# Mutating a minibinder against a DUF3848 domain-containing protein

The target was a DUF3848 domain-containing protein from Pseudobutyrivibrio.

Target sequence: MEISEMIQVVQAKAVEIADEEIRKYNKDFPEITLTDEAKEAVRVCSTSQLTLQLSKCRFKEGEDPDELFNNWFATNEEEDLRKACRHCLEAEAKKIREAGSKNLSSLDIYLKKHLGDIHEID

Starting binder: NMTVAEITEEQREEVKRIAEENEVDEATKAKMLSDFDAIVRFSKEWTQKMAKLKGVSFEKSPRLVAFFRAFLKEKVGFLARVSLQSFRRRQQ

Computed backbone of the complex, before any changes:
């Protein structure tokens, strides 16, 4: 197997995992609408992370690189990758929530100026 | 500060140096450089996607250029290990 093919297979798997985590996040937090840009950021994060994990593989003397890759690919710890995807999803969701809070904060600032210190308005 | 072109040439020379130091045949050296060119293409594409997502110019962002260099160096390390292992096995 060519090295470029190994990278492409890793890329496809990383995107598959990212898309699974995006679907889970949408199910768990339907109030958050992820943009296409946010989803792509998760895919880029997943791809970069899994490719980096691959680049850290070490060969033992006499070990066949194709067997190493196939074994690593079949047995790699996907949970670390899924955690990275979830961290990226939370970061993207935070941007969306903070944009909404900034809108509410602007209203709060206006009301505070005219009516004093006001607790959060819905 | 190194440009993307300078970083790419730096790492291409590193691939050549590794091939020469390990006395690989010309076919193996040519394949290593071909694989390097594919790795550079992938590294540029992914860094460019990141630049678009952040709304910045890739080549004018010192942080993204540094990421590109680090990412490319890791892949060159992997390329070298695979290529040398394959060469050594063929010599056995």
């Amino acid at each position: 197997m060519e090295i470029s093919e190994m990278i492409q297979v890793v890329q496809a798997k990383a995107v598959e995992i990212a898309d699974e985590e995006i679907r889970k996040y949408n199910k768990d937090f339907p109030e958050i609408t992820l943009t296409d840009e946010a989803k792509e950021a998760v895919r880029v994060c997943s791809t970069s992370q899994l490719t980096l994990q691959l680049s850290k593989c070490r060969f033992k003397e006499g070990e066949d690189p194709d067997e190493l890759f196939n074994n690593w690919f079949a047995t790699n710890e996907e949970e670390d990758l899924r955690k990275a995807c979830r961290h990226c999803l939370e970061a993207e969701a935070k941007k969306i929530r903070e944009a909404g809070s900034k809108n509410l904060s602007s209203l709060d600032i206006y009301l505070k100026k005219h009516l004093g210190d006001i607790h959060e308005i819905d | 500060n190194m440009t993307v072109a300078e970083i790419t040439e730096e790492q291409r020379e590193e691939v050549k140096r590794i091939a020469e130091e390990n006395e690989v045949d010309e076919a193996t050296k040519a394949k290593m450089l071909s694989d390097f060119d594919a790795i550079v293409r992938f590294s540029k594409e992914w860094t460019q996607k990141m630049a678009k997502l952040k709304g910045v110019s890739f080549e004018k962002s010192p942080r993204l250029v540094a990421f590109f260099r680090a990412f490319l160096k890791e892949k060159v390390g992997f390329l070298a290990r695979v290529s040398l292992q394959s060469f050594r096995r063929r010599q056995q």

All structures and binding changes described here were predicted by a computational model, not observed experimentally.

## Round 1: I39→V

The I39→V variant was predicted to bind about as well as the starting design, which remained the reference, the best design so far. In binder helix 2, I39 had rested against target I7, whereas valine, one carbon smaller, only grazed it. That contact apparently contributed little.

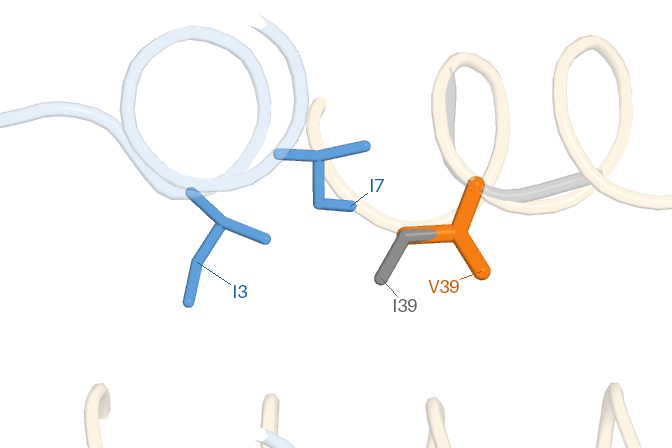
I39→V near target I3 and I7, with the old side chain gray, the new one orange and target residues blue. Dashes in these pictures mark polar contacts in a single prediction; only those that persist from model to model count as bonds in the text.

## Round 2: L53→F

The computed effect of L53→F on binding, judged against the reference, was a large reduction. L53, in binder helix 2, had lain against target E37, E40 and A41. The variant could not be placed reliably on the target, perhaps because a rigid aromatic ring was too bulky for this spot.

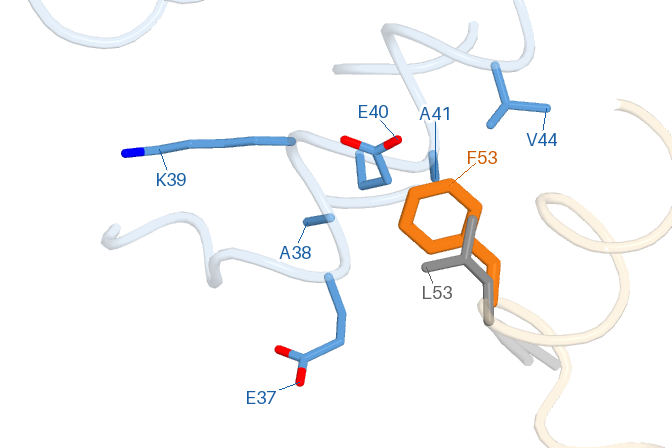
L53→F overlaid on the reference pose, near target E37, E40, A41 and V44.

## Round 3: R89→E

R89→E, compared with the reference, was predicted to reduce affinity sharply. From binder helix 3, R89 had formed a salt bridge with target D64 and a hydrogen bond to the backbone of target G62. The variant's binding geometry was uncertain, but glutamate cannot donate that bond and was probably repelled by this acidic loop.

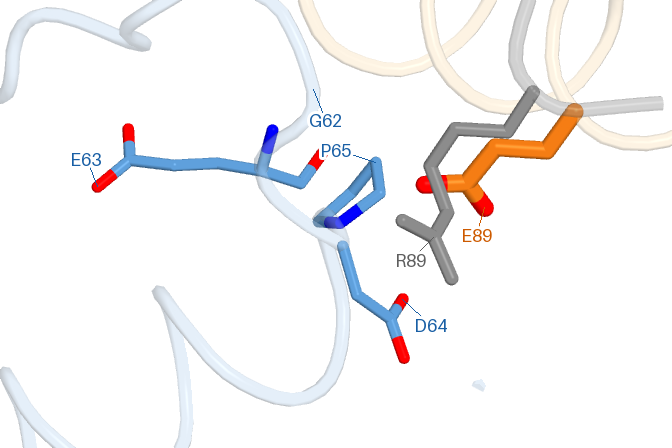
R89→E beside target G62, E63, D64 and P65.

## Round 4: K49→H

K49→H was likely a major setback for predicted binding. K49, in binder helix 2, had paired with target E40 and leaned on target V44. No dependable pose emerged for the variant; the shorter, mostly neutral histidine may have lacked the reach and flexibility to fit here.

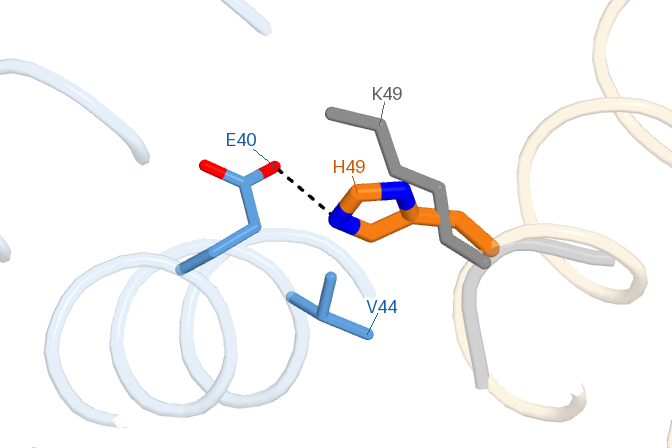
K49→H beside target E40 and V44.

## Round 5: D35→V

D35→V, applied to the reference, yielded a much looser binder in the model. D35, in binder helix 2, had touched target I3 while lying near the like charge of target E2. Removing that repulsion might have seemed helpful, yet the variant had no well-defined placement. The contacts did not explain the loss.

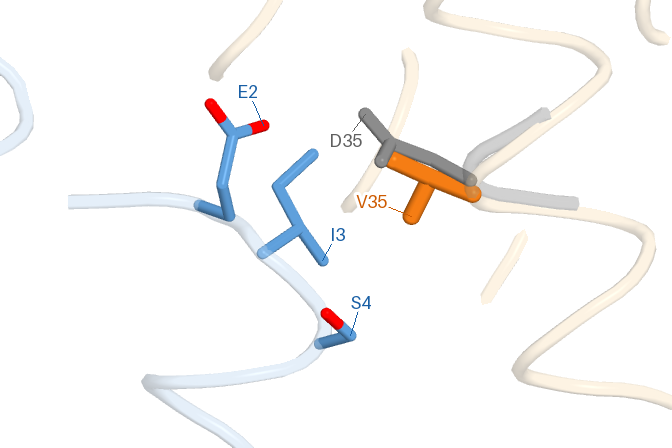
D35→V overlaid on the reference pose, near target E2, I3 and S4.

## Round 6: L53→K

The L53→K variant was predicted to be a far weaker binder than the reference. Although target E37 and E40 offered opposite charges, no trustworthy complex resulted. The leucine's fit against target A41 and those glutamates suggested that this position preferred a compact nonpolar group.

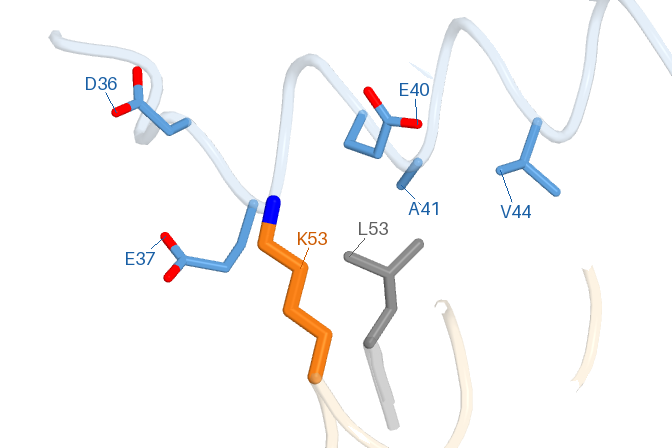
L53→K overlaid on the reference pose, near target E37, E40 and A41.

## Round 7: D35→P

The modelled effect of D35→P on binding was a steep reduction from the reference. It was unclear how the variant would sit on the target, or whether contact with target I3 survived. Proline lacks a backbone amide hydrogen and may have distorted binder helix 2, although that would not account for the valine result.

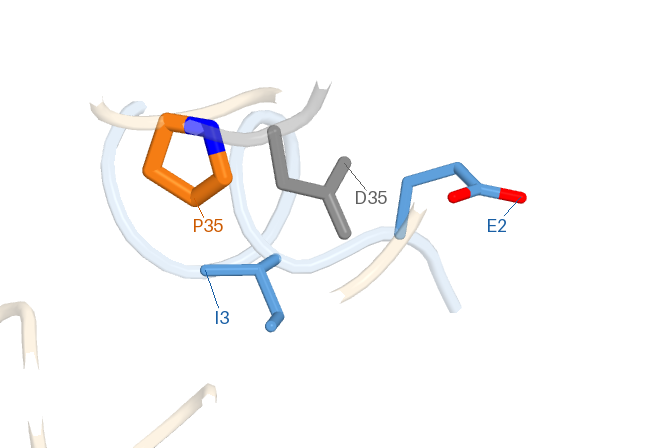
D35→P overlaid on the reference pose, near target E2 and I3.

## Round 8: R89→K

R89→K was predicted to preserve the reference's affinity and was not carried forward. Lysine kept the salt bridge to target D64 but lost the hydrogen bond to target G62, which therefore seemed dispensable. Elsewhere, binder L53 reached target V44, binder K75 hydrogen-bonded to target S55, and binder F71 left target T51.

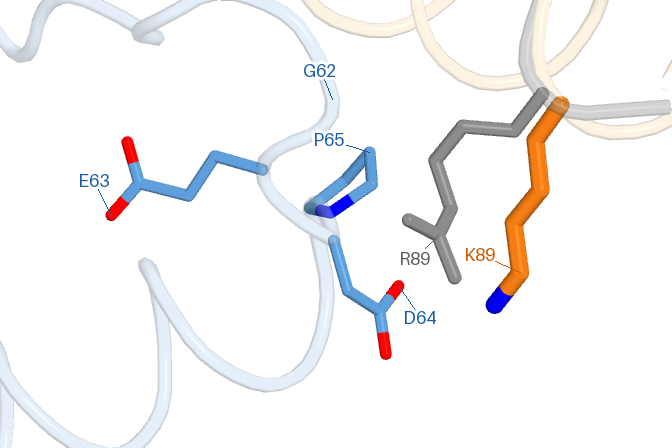
R89→K beside target G62, E63, D64 and P65.

## Round 9: V82→D

V82→D was likely a severe setback for computed binding. V82, in binder helix 3, had nestled against target I3 and F59. The variant gave no credible pose, plausibly because burying a carboxylate between hydrophobic side chains costs it its water without providing a partner.

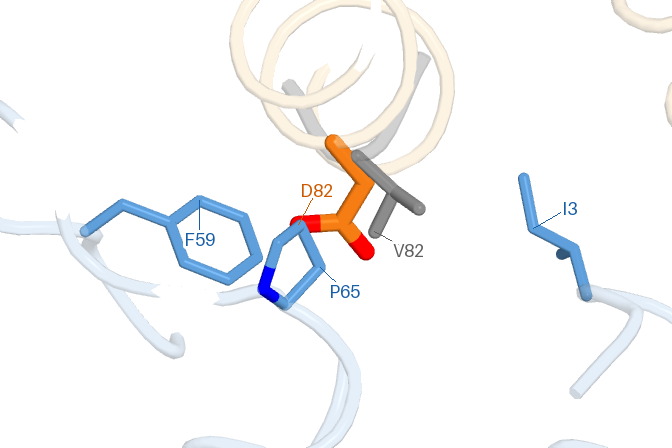
V82→D overlaid on the reference pose, near target I3, F59 and P65.

## Round 10: F78→L

F78→L was expected to yield a much looser binder than the reference. The ring of F78, in binder helix 3, had fitted among target I3, M6, L54 and S55. Leucine's contacts could not be assigned, but it was probably too small to fill the same space.

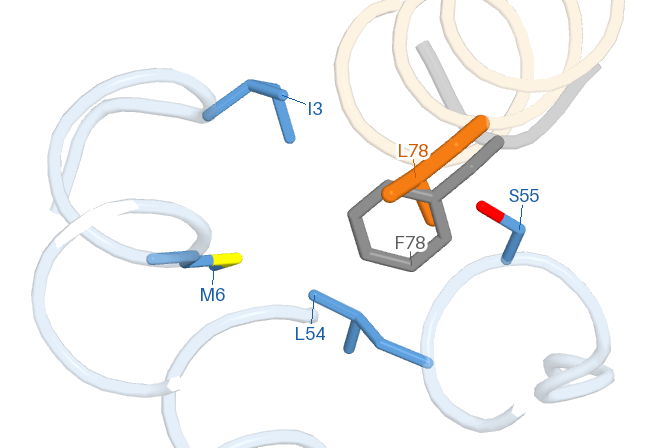
F78→L among target I3, M6, L54 and S55.

## Round 11: L53→V

The L53→V variant was essentially no different from the reference in predicted binding, so leucine stayed. Valine only brushed target D36 and E40. Binder K49 lost target E40 and V44, and binder Q85 stopped packing against target E63. In possible compensation, binder K54 formed a salt bridge with target E37, while binder F67 and K75 met target V44 and I7, respectively. Position 53 seemed to tolerate shrinkage better than bulk or charge.

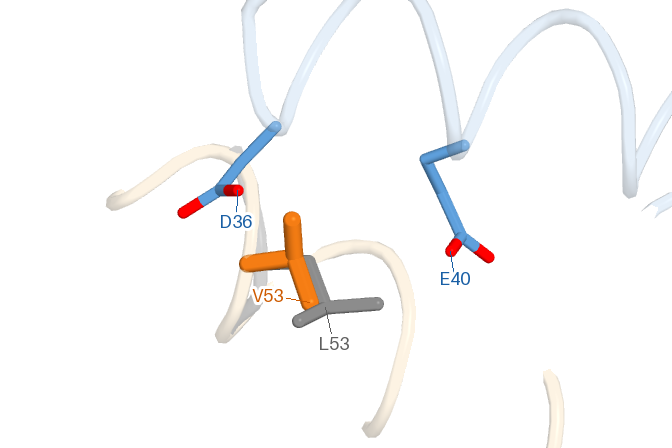
L53→V near target D36 and E40, with the old binder overlaid on the new pose.

## Round 12: D35→K

The predicted effect of D35→K on binding, judged against the reference, was a large reduction. Lysine could in principle have paired with target E2, but no reliable arrangement was found. Three dissimilar replacements had now fared badly, suggesting a role for the aspartate that its contacts did not reveal.

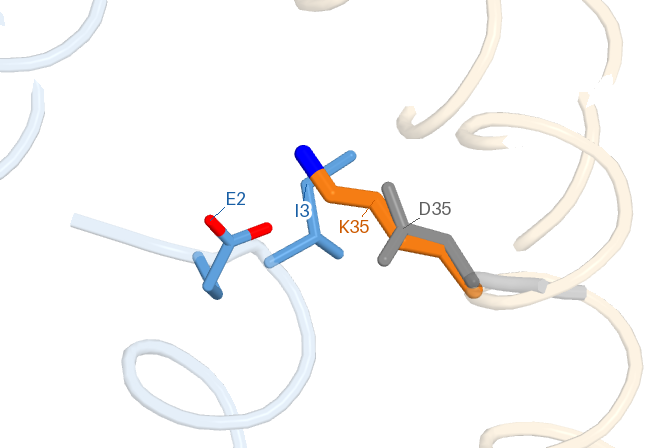
D35→K overlaid on the reference pose, near target E2 and I3.

## Round 13: E74→V and K75→L

E74→V and K75→L together were predicted to enhance affinity greatly, and this variant became the reference. In binder helix 3, E74 had touched only target L52, whereas V74 also reached target L54 and S55. Binder L75 kept the lysine's contact with target T51.

Nearby, binder F78 exchanged target S55 for target C57 and F69. Binder L53 gained target V44, binder L79 lost target I3, and binder R81 lost its hydrogen bond to the backbone of target S55. Nonpolar side chains probably suited this uncharged, leucine-bearing stretch of target helix better than charged ones, but neither mutation could be credited alone.

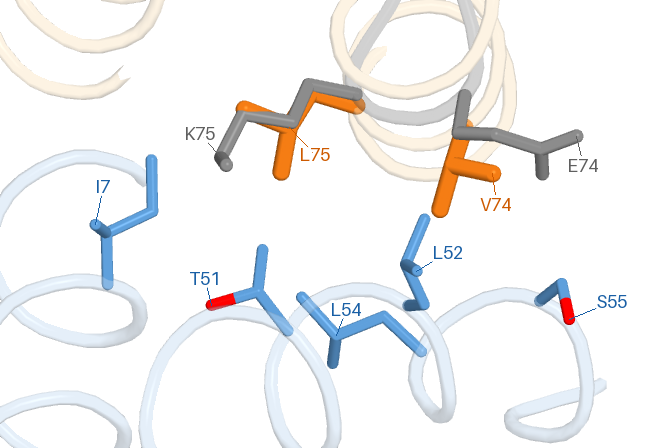
E74→V and K75→L near target I7, T51, L52, L54 and S55.

## Round 14: F78→L

F78→L, made in the new reference, was likely a major setback for modelled binding. Leucine retained target I3 and L54 and picked up target F59, but gave up target M6, C57 and F69. Binder V74 also lost target L52 and L54, and binder L75 lost target T51. The aromatic ring thus appeared both to fill its own site and to support the neighboring packing.

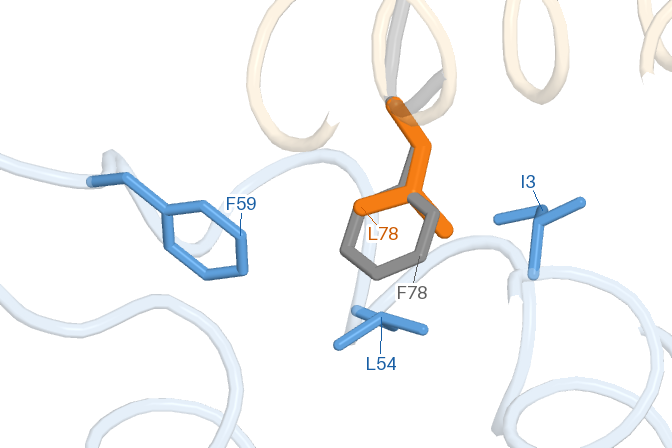
F78→L near target I3, L54 and F59, with the old binder overlaid on the new pose.

## Round 15: A38→W

A38→W yielded a tighter binder in the prediction and was carried into the reference. A38, in binder helix 2, had made no consistent contact, whereas tryptophan extended to target S4 and I7. Its broad ring presumably covered surface beyond the reach of a methyl group.

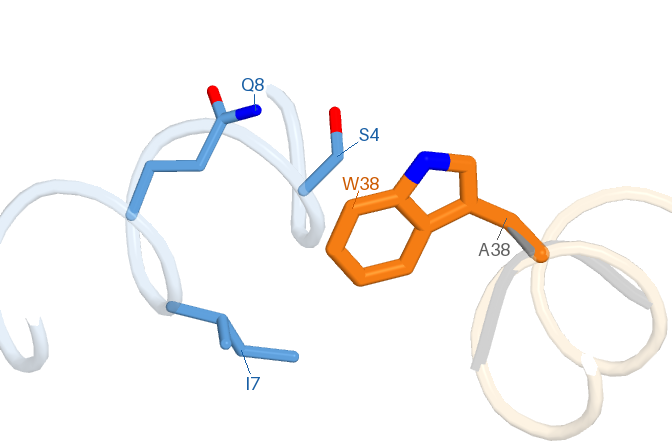
A38→W near target S4, I7 and Q8, with the old binder overlaid on the new pose.

## Round 16: R89→S

The R89→S variant was predicted to bind much like the reference and was not kept. In this reference, binder R89 hydrogen-bonded to the backbone of target G62 and lay against target E63 and D64; serine merely skimmed E63. Positive charge therefore seemed optional, supporting repulsion as the explanation for the earlier glutamate result.

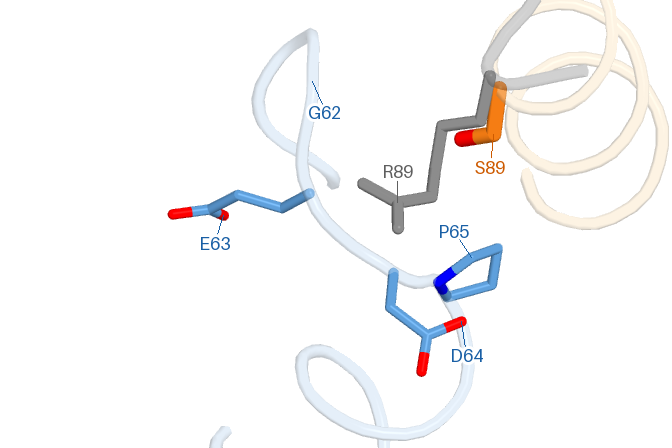
R89→S beside target G62, E63, D64 and P65.

## Round 17: W46→Q

The computed effect of W46→Q on binding was an improvement over the reference, and the mutation was kept. W46, in binder helix 2, had covered target V44 and T47 and hydrogen-bonded to target S48. Glutamine hydrogen-bonded to both T47 and S48, suggesting that a slim amide better matched these hydroxyl groups. Binder W38 also gained target Q8 and binder L53 gained target E37, while binder K49 lost its salt bridge to target E40.

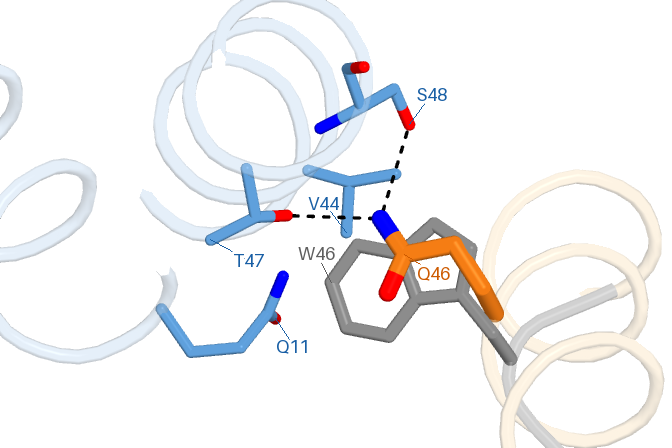
W46→Q near target Q11, V44, T47 and S48.

## The design with A38→W, W46→Q, E74→V and K75→L

The best design overall carried these four mutations. It was predicted to bind far better than the start, and its interface was modelled with confidence.

Final binder: NMTVAEITEEQREEVKRIAEENEVDEATKAKMLSDFDWIVRFSKEQTQKMAKLKGVSFEKSPRLVAFFRAFLKVLVGFLARVSLQSFRRRQQ

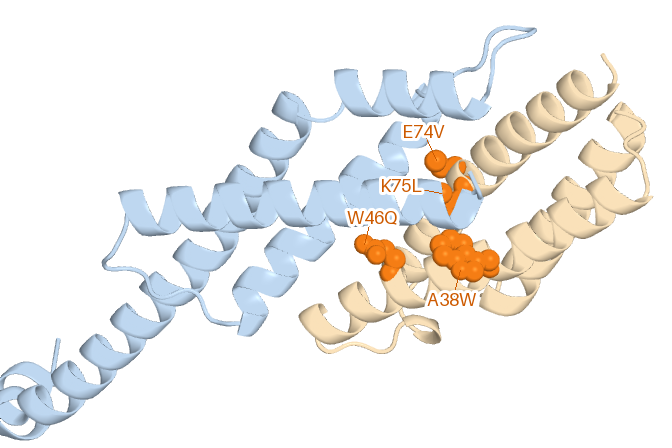
The whole final complex, with the target pale blue, the binder pale orange and the side chains from A38→W, W46→Q, E74→V and K75→L as orange spheres.

## What the predictions favored

The predictions favored a hydrophobic core on binder helix 3: aromatic F78 among target I3, M6, L54, C57 and F69, nonpolar V82 against target I3, M6 and F59, and the V74 and L75 pair near target T51 and L52. Binder R81 and Q85 added hydrogen bonds to the target backbone, although neither was varied.

On binder helix 2, they favored a large ring at 38 over target I7, a polar amide at 46 facing target T47 and S48, and a modest aliphatic residue at 53. Binder D35 and K49 were best left alone, while 39 accepted valine and 89 accepted lysine or serine. The binder changes to avoid were shrinking 78 to leucine, placing an acid at 82 or 89, and putting an aromatic ring or a positive charge at 53.